User: The target is an SKP1-like protein from the flowering plants (Mesangiospermae), possibly one domain of it. I have its sequence and that of an 80-residue minibinder to start from.
Target: MSSTRKFTLKSSDGEAFEVDEAVAVESQTIKHMIEDDCAGNGIPLPNVTSKILAKVIEYCKKHVEAATSDDKPTEDDLKAWDSDFVKVDQATLFELILAANYLNIKNLLDLTCMTVADMIKGKTPEEIRKTFNIKNDFTPEEEEEVRRENQWAFE
Starting binder: QESEKYKKYIKFLRKMLKYYENNGLEESESSIYVGRYFMRKAKNKSDEEVDQIFNILMKIFEFAYPKEFEEFKEYIKKQQ

Predicted complex (target, then binder):
């Protein structure tokens, strides 16, 4: 009765994902498109690659399952799962943040933003410099700009 | 090429970093690198995209440095 509607999500790179309505409406953006009858031929997500969309769907499925299952995980079990879910490289984490914001998935946005916050809270400035410099492919021009901006900040 | 909103947000970040430095807060250097990473992604984007990325960055600062960030926001209100 309540479990049978499915929707097709189309990633920016053309991959189609079929999801249950309960999973789809974890995104307020997708929920509004469904309510406006804009979902008939699939819901295009032009700013989300298939790699990132698969991860978003994985998160939403886990949280729907946790909320509706008779074998509900404990809060600590779900928290451990979330912690493991965000053990990804920085580029992937950034794409997840943008996707969560775009799709208006509040708990995923909070999780991913808090993950970035935790990356900086427990680290020295040198450790943070390595995290954001090495993985960001800074050009020589960008390195000089960072140095120049730091100069005004420490005067 | 850069929007006025982008320029406004960069000025806000620079004020925050100066505030942190003036109050002896080590968060200033960490905030430079995180702020640059996110605002670089916002460069040459629409005002809406710039708003979205800036709001994400502010959420991160609120999670990472809740006391210091709240004090800075109160400081800014006082300057107006």
């Amino acid at each position: 009765m309540s479990s049978t509607r499915k929707f097709t999500l189309k990633s920016s790179d053309g991959e189609a994902f079929e999801v249950d309505e309960a999973v789809a409406v974890e995104s307020q953006t997708i929920k509004h498109m469904i309510e406006d009858d804009c979902a008939g031929n699939g819901i295009p997500l032009p700013n989300v690659t298939s790699k990132i969309l698969a991860k978003v769907i994985e998160y939403c499925k886990k949280h729907v399952e946790a909320a509706t299952s008779d074998d509900k995980p404990t809060e600590d079990d779900l928290k451990a799962w979330d912690s493991d879910f965000v053990k990804v490289d920085q580029a992937t984490l950034f794409e997840l943040i943008l996707a969560a914001n775009y799709l208006n998935i509040k708990n995923l946005l909070d999780l991913t933003c808090m993950t970035v916050a935790d990356m900086i809270k427990g680290k020295t400035p040198e450790e943070i410099r390595k995290t954001f410099n090495i993985k960001n492919d800074f050009t020589p021009e960008e390195e000089e700009e960072v140095r120049r901006e730091n100069q005004w900040a420490f005067e | 090429q850069e929007s006025e909103k982008y320029k406004k947000y960069i000025k806000f970040l620079r004020k925050m970093l100066k505030y942190y430095e003036n109050n002896g807060l080590e968060e200033s250097e960490s905030s430079i690198y995180v702020g640059r990473y996110f605002m670089r992604k916002a460069k040459n984007k629409s005002d809406e995209e710039v708003d979205q990325i800036f709001n994400i960055l502010m959420k991160i600062f609120e999670f990472a440095y809740p006391k210091e960030f709240e004090e800075f926001k109160e400081y800014i209100k006082k300057q107006q």
Where on the target does this binder sit, and what holds it there?

Reply: SKP1 proteins are best known as adaptors that link F-box proteins to a ubiquitin ligase. The site here is a greasy groove with charged edges. The target's F94, I97, V116, A117, I120 and F132 supply the grease, while its D110, R129, E142, E145 and E149 supply charge. Nothing here is measured: the structures and the effects on binding are all computed.

In the starting model, the binder's helix 2 lays Y37 and F38 on target F94 and V34 on I120 and F132. Its E29 pairs with target R129, and its R36 and R40 pair with target acids. From helix 3, I60 sits among target C113, V116 and A117, F63 touches M114, and K59 pairs with D110. Y65, just after that helix, rests on target I120.

User: Take Y37->I first, in the middle of helix 2. What does the smaller side chain do?

Reply: Predicted affinity stays about level, so Y37 remains in the running best. Y37 lies against target Q90, F94 and F132, whereas I37 only grazes I134 and F138. The pose shifts as well, and binder S30 gains a hydrogen bond to the backbone of target K123. Contacts gained elsewhere may offset those lost with the ring.

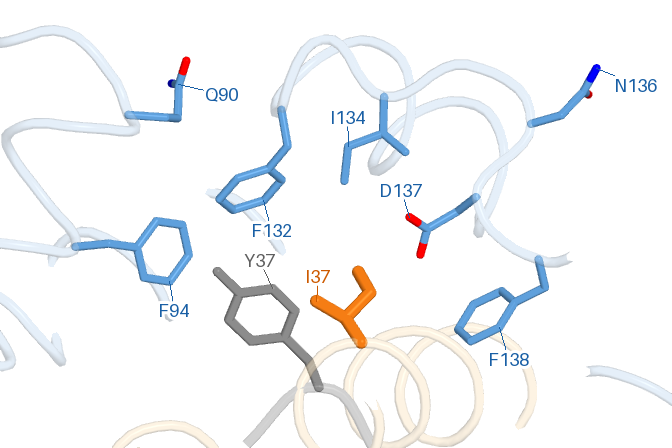
Close-up of Y37->I, with the old side chain gray, the new one orange and the target's residues, including Q90, F94, F132 and I134, blue. Each close-up shows one of several predicted models, with close polar atoms joined by dashes; the description keeps to bonds found in a majority of the models.

User: Next is a group of four: E29->D, I32->E and Y33->I on helix 2, with I60->R on helix 3. How does it fare?

Reply: The group is predicted to weaken binding greatly, and none of it is kept. Before the edits, E29 pairs with target R129, Y33 bonds to R129 and N150, I32 has only slight contact, and I60 sits among C113, V116 and A117. The edited model gives no pose reliable enough to read new contacts from. Placing a charged R60 against that greasy patch looks costly, but the group can't show which edit does the harm.

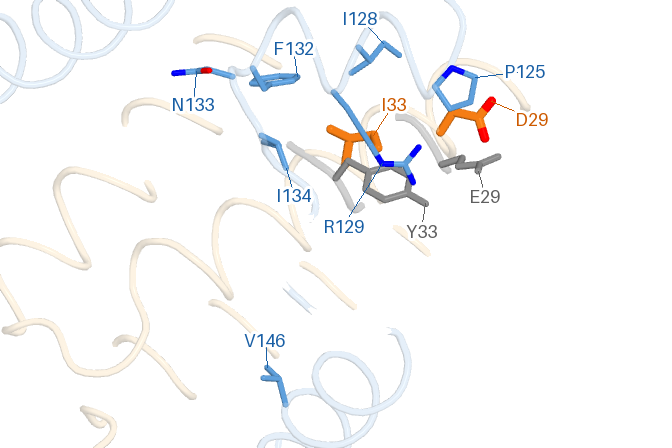
Close-up of Y33->I and E29->D, with target P125, I128, R129, F132, N133, I134 and V146.

User: What about I60->F alone? It keeps the position greasy but makes it bigger.

Reply: Binding is again predicted to weaken greatly, and I60 stays. The I60 side chain fits against target C113, V116 and A117. With F60 there is once more no trustworthy pose, so the new contacts are unknown. Size is the likely problem, since F is bulkier than I, and R is too.

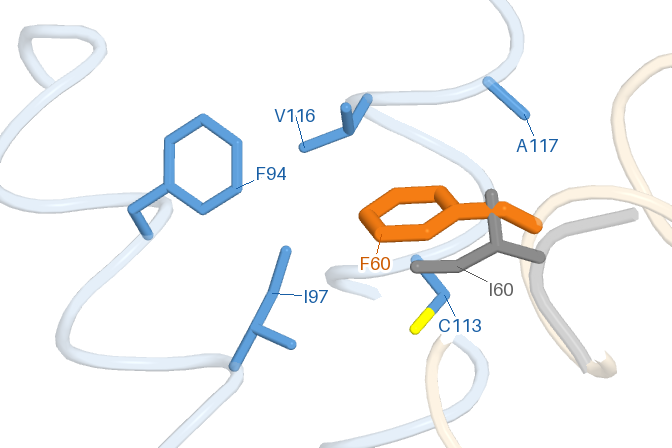
Close-up of I60->F, with target F94, I97, C113, V116 and A117.

User: On helix 1, R14->E reverses a charge. What follows?

Reply: The edit is predicted to strengthen binding, and E14 joins the running best. R14 rests on target W152, while E14 touches F154 instead. The pose shifts: binder S30 now bonds to the backbone of target K123 and meets T124 and P125, while R36 loses its salt bridge with E149. The new S30 contacts may help, but nothing at position 14 itself clearly explains the gain.

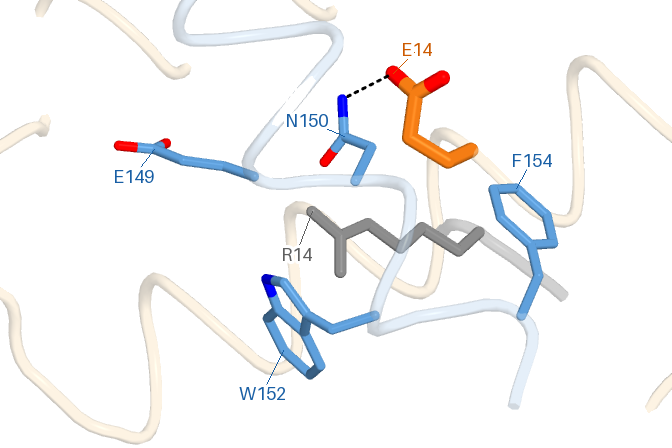
Close-up of R14->E, with target E149, N150, W152 and F154.

User: Also on helix 1, how does L17->Y do?

Reply: Predicted affinity barely moves, and L17 is retained. L17 has no lasting contact with the target, and Y17 only brushes F154. Elsewhere, S30 loses its contacts with K123, T124 and P125, while E29 gains P125 and Y37 gains F132. A larger ring at this edge seems to find little to hold.

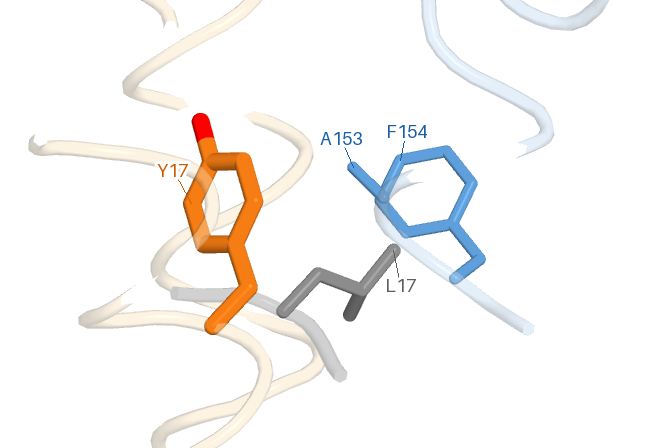
Close-up of L17->Y, with target A153 and F154.

User: Now another four together: R36->L, F38->K and R40->M on helix 2, plus I56->L on helix 3.

Reply: Together they are predicted to weaken binding greatly, and all four are dropped. R36 has no steady contact in this running best, and L36 has none either. K38 still touches target F94 and adds a hydrogen bond to Q90. M40 keeps F138 but gives up R40's links to D137 and E142. L56 actually gains L98 and L109 beside I97 and N101. The pose shifts too, and the contacts don't settle which edit is to blame.

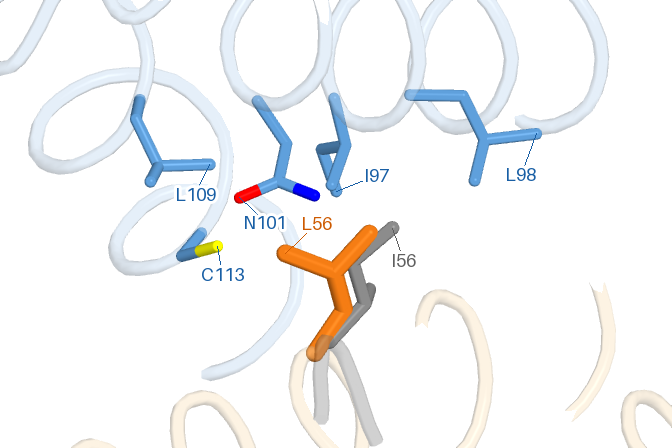
Close-up of I56->L, with target I97, L98, N101, L109 and C113.

User: What does F38->Y do on its own, adding a hydroxyl to the ring?

Reply: Predicted affinity increases, and Y38 is carried forward. F38 lies on target F94. Y38 keeps that contact, also touches V116 and forms a hydrogen bond to Q90. S30 meanwhile trades T124 and P125 for I128. The polar hydroxyl explains the new bond, though one comparison can't say how much that bond is worth.

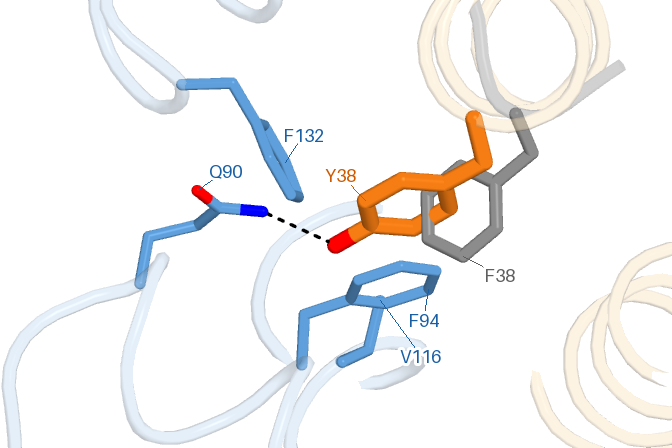
Close-up of F38->Y, with target Q90, F94, V116 and F132.

User: K43->I swaps a charged side chain for a greasy one in the loop after helix 2. What is the effect?

Reply: There is no clear change in predicted affinity, and K43 stays. Neither K43 nor I43 has a steady partner on the target in these models. Y38 picks up target F132 while K41 lets go of F94. With no contact at stake at position 43, a flat result is unsurprising.

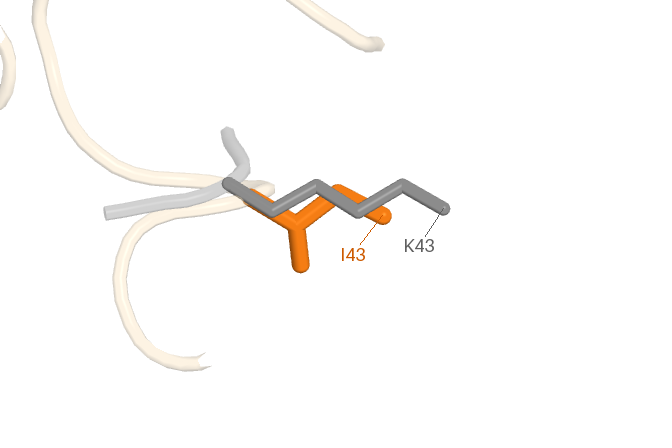
Close-up of K43->I, where no target residue is near enough to be drawn.

User: And K11->Q on helix 1, which removes a positive charge?

Reply: The prediction is again close to neutral, so K11 is kept. K11 rests on target W152, while Q11 makes only light contact with E149 and N150. Binder K59 gains contact with D110 on the far side of the interface. The W152 contact seems to contribute little.

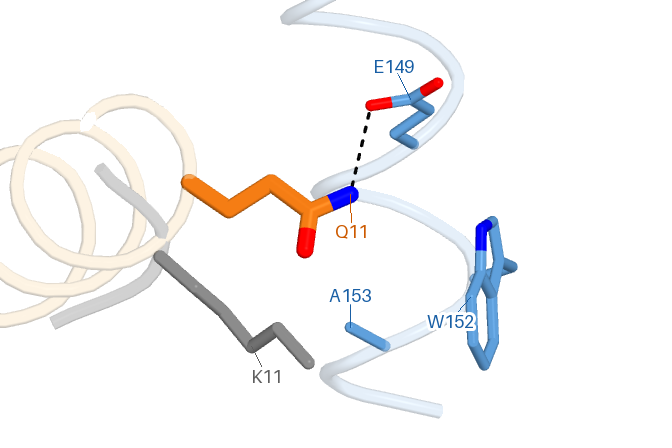
Close-up of K11->Q, with target E149, W152 and A153.

User: How about Q1->G, at the very start of the chain?

Reply: It leaves predicted affinity essentially unchanged, and Q1 remains. Neither residue has a steady contact with the target. The only listed difference is that binder Y33 now touches R129. A chain end clear of the interface probably has little influence.

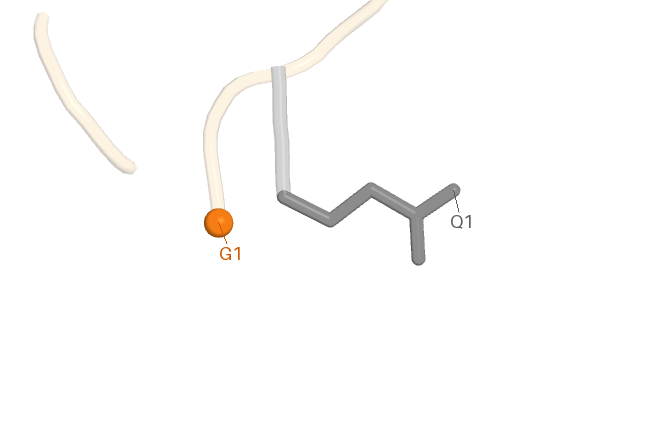
Close-up of Q1->G, where no target residue is near enough to be drawn.

User: S30->N, near the start of helix 2, exchanges one small polar residue for another. What happens?

Reply: Predicted affinity is about the same, so S30 stays for now. Both S30 and N30 bond to the backbone of target K123 and rest on I128. Either polar side chain can apparently do this job.

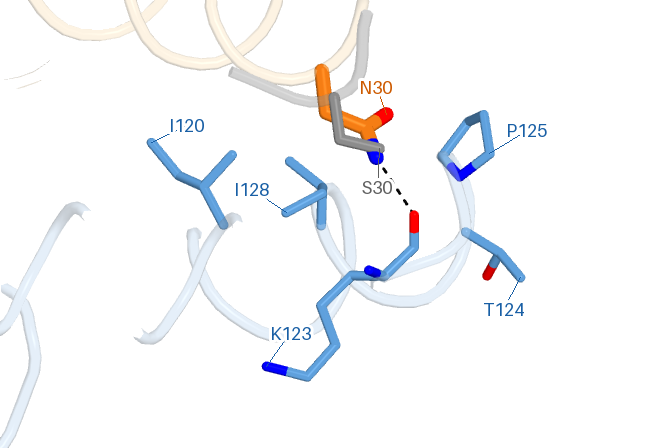
Close-up of S30->N, with target I120, K123, T124, P125 and I128.

User: The next round combines S30->Q and R40->E on helix 2 with K59->S and F63->I on helix 3.

Reply: The combination is predicted to weaken binding, and the running best is unchanged. Q30 touches target P125 and I128 but loses the bond to K123. E40 drops R40's contacts with D137 and F138. S59 loses K59's salt bridge with D110 and its contacts with L109 and C113. I63 keeps C113 and M114, gaining A117 but losing D110. Giving up K59's charge opposite an acid is a plausible cost, though these edits are never separated.

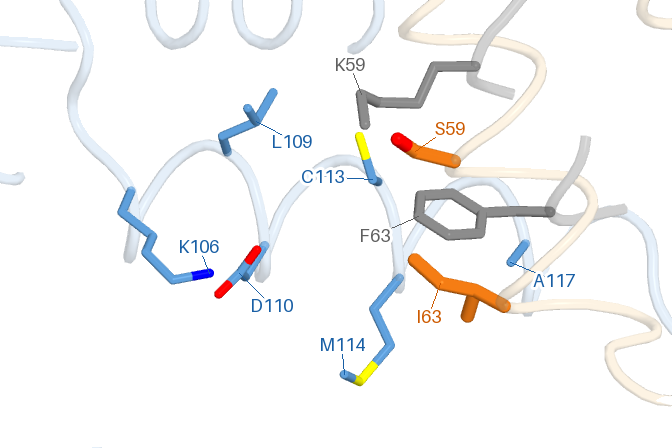
Close-up of F63->I and K59->S, with target K106, L109, D110, C113, M114 and A117.

User: Back to position 38, with Y38->V. What becomes of the ring's contacts?

Reply: Predicted affinity holds roughly steady, and Y38 remains. The contacts do not: Y38 bonds to target Q90 and touches F94 and V116, while V38 has no steady contact at all. K41 also leaves F94. So the bond to Q90 doesn't look essential, and the contacts don't explain why its loss costs so little.

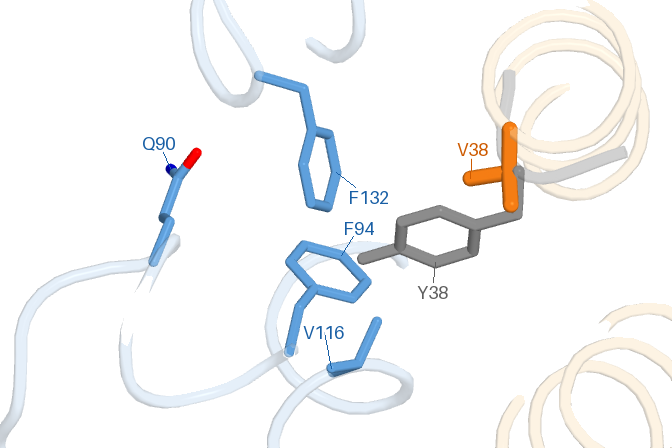
Close-up of Y38->V, with target Q90, F94, V116 and F132.

User: Then E27->D, just before helix 2, is joined by S30->Y, V34->L and Y38->M within it.

Reply: This set is predicted to weaken binding severely, and none of it carries over. D27 makes only light contact, as E27 does. Y30 gains target P125 and R129, including a hydrogen bond to R129, but loses the bond to K123's backbone. L34 gives up I120 and I128 for F94, keeping F132. M38 holds F94 but loses Q90 and V116. Bulk at position 30 may be a burden, though the group leaves that unproven.

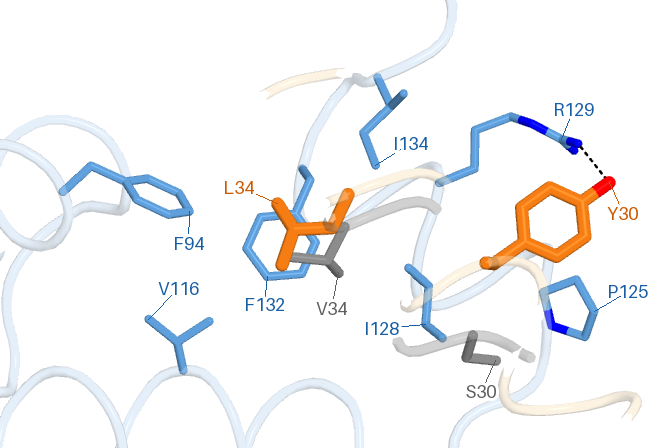
Close-up of S30->Y and V34->L, with target F94, V116, P125, I128, R129, F132 and I134.

User: Another set pairs K15->E on helix 1 with Y38->M, R40->W and K41->M on helix 2.

Reply: Predicted affinity decreases, and the running best keeps its own residues. E15 gains target F154, where K15 has only a slight touch on A153. M38 stays on F94 without the bond to Q90. W40 loses R40's contacts with D137 and F138, and M41 loses K41's contact with F94. The loss of several helix 2 contacts fits the result, but no single edit can be blamed.

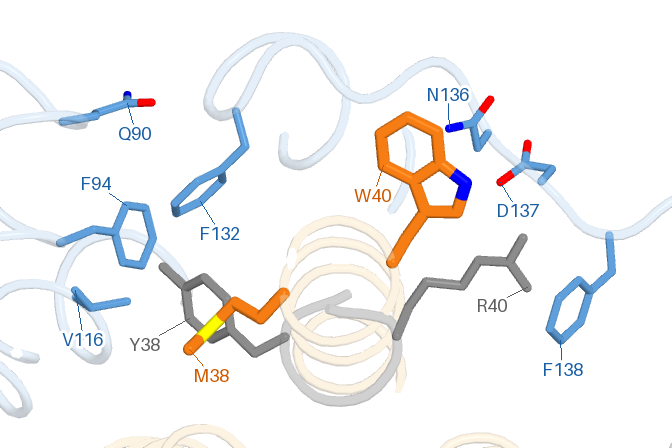
Close-up of R40->W and Y38->M, with target Q90, F94, V116, F132, N136, D137 and F138.

User: What about E2->L near the chain start, together with S30->N, Y38->F and R40->S on helix 2?

Reply: This combination is predicted to strengthen binding, and all four edits enter the running best. L2 reaches target E142, where E2 touches nothing. N30 now bonds to the backbones of both I120 and K123. F38, the starting residue again, keeps F94 but not Q90 or V116, and S40 only skims D137. Binder K7 gains a salt bridge with E145. Removing E2's negative charge near E142 may help, but the gain belongs to the group.

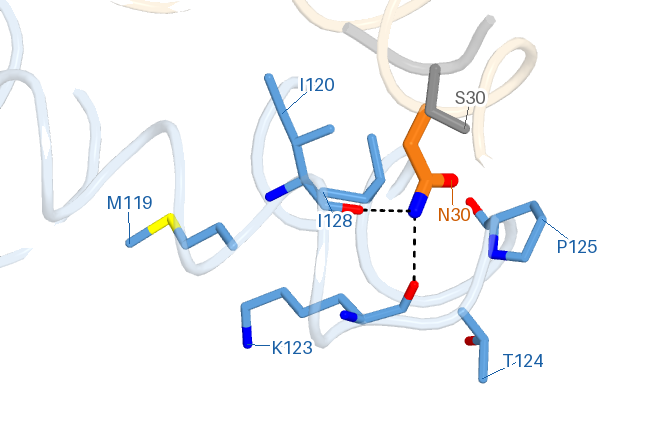
Close-up of S30->N, with target M119, I120, K123, T124, P125 and I128.

User: R36->F, on helix 2, replaces a charged side chain with a ring. How does that turn out?

Reply: It is predicted to weaken binding greatly, and R36 stays. R36 touches target I134, while F36 has no steady contact. The change also spreads: E29 loses P125 and its salt bridge with R129, and N30 loses its bond to I120. One possible reason is the loss of a positive charge on a face rich in target acids.

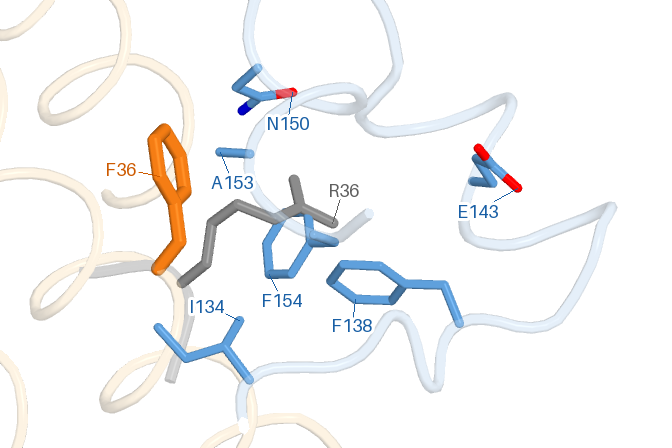
Close-up of R36->F, with target I134, F138, E143, N150, A153 and F154.

User: Just past helix 3, Y65->I removes a ring. What changes?

Reply: Predicted affinity decreases, so Y65 is retained. Y65 lies on target I120 and K121, while I65 reaches neither. E29 again loses its contacts with P125 and R129, and N30 its bond to I120. The smaller side chain, lacking the ring, probably can't cover the same surface.

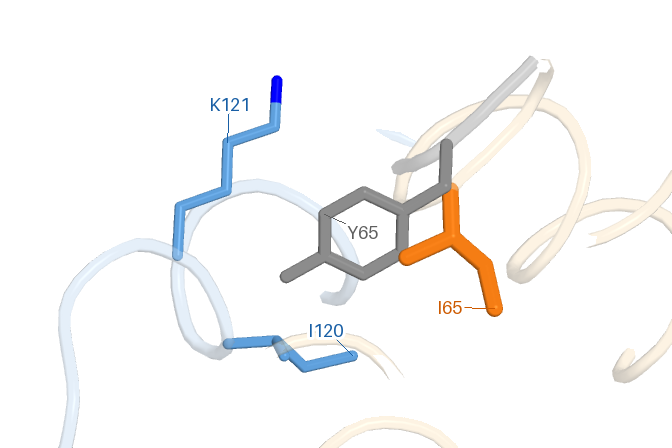
Close-up of Y65->I, with target I120 and K121.

User: And N30->A, which strips the polar group from that position?

Reply: The edit is predicted to weaken binding, and N30 holds its place. N30 bonds to the backbones of target I120 and K123 and also rests on I128. A30 keeps only the contact with I120. E29's salt bridge with R129 and Y65's contact with K121 disappear too. A's lack of a polar side chain accounts for the lost bonds, and probably for some of the drop.

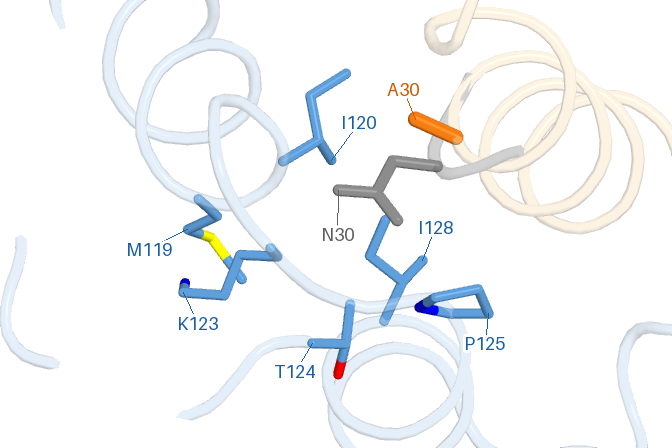
Close-up of N30->A, with target M119, I120, K123, T124, P125 and I128.

User: Which design stands as the overall best, and how does it compare with the start?

Reply: It is the running best from the round that brought in L2, N30, F38 and S40, and it also carries E14. Its predicted binding is far stronger than the starting design's.
Final binder: QLSEKYKKYIKFLEKMLKYYENNGLEESENSIYVGRYFMSKAKNKSDEEVDQIFNILMKIFEFAYPKEFEEFKEYIKKQQ
Its modelled interface is confident. Y37 and F38 cover target F94, I60 sits among C113, V116 and A117, and K59 pairs with D110. E29 pairs with R129, K7 with E145, and K43 with E142.

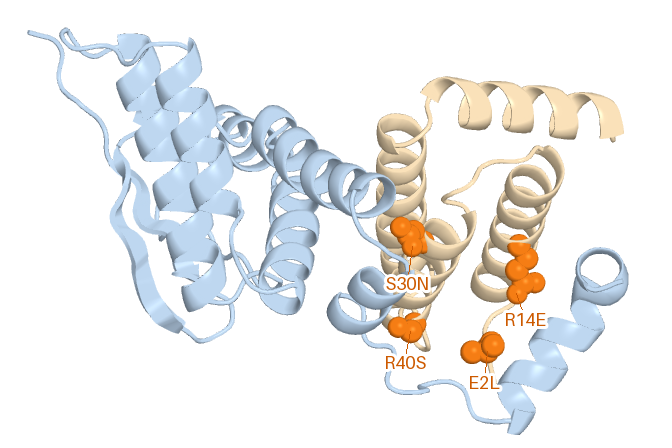
The whole final complex, with the target pale blue, the binder pale orange and the side chains that differ from the start shown as orange spheres.

User: So what does this target want from a binder?

Reply: The predictions favor a medium-sized greasy residue at position 60, facing target C113, V116 and A117. I works there; F alone fails badly, and R fails within a group. Position 30 wants a small polar side chain that bonds to the backbone of K123. S and N score alike when swapped singly, A is worse, and Q and Y appear only in losing groups.

Position 65 favors the aromatic Y over I, to cover I120 and K121. Position 36 favors R: F is much worse alone, and L sits in a group that fails. At position 14, E beats R, for reasons the contacts leave unclear.

Some positions are more forgiving. Position 37 accepts I in place of Y. At 38, Y improves on F in one setting, yet V matches Y and F returns in a winning group, so no single contact there seems decisive. Single edits at 1, 11, 17 and 43 change little.

Other lessons are tentative. K59 opposite D110 and E29 opposite R129 make sensible charge pairs, but their replacements were tried only in groups. L2 and S40 arrive in a winning group, so their separate worth is unknown. What to avoid, on these predictions, is extra bulk at 60, a ring at 36, and the loss of the polar group at 30 or the ring at 65.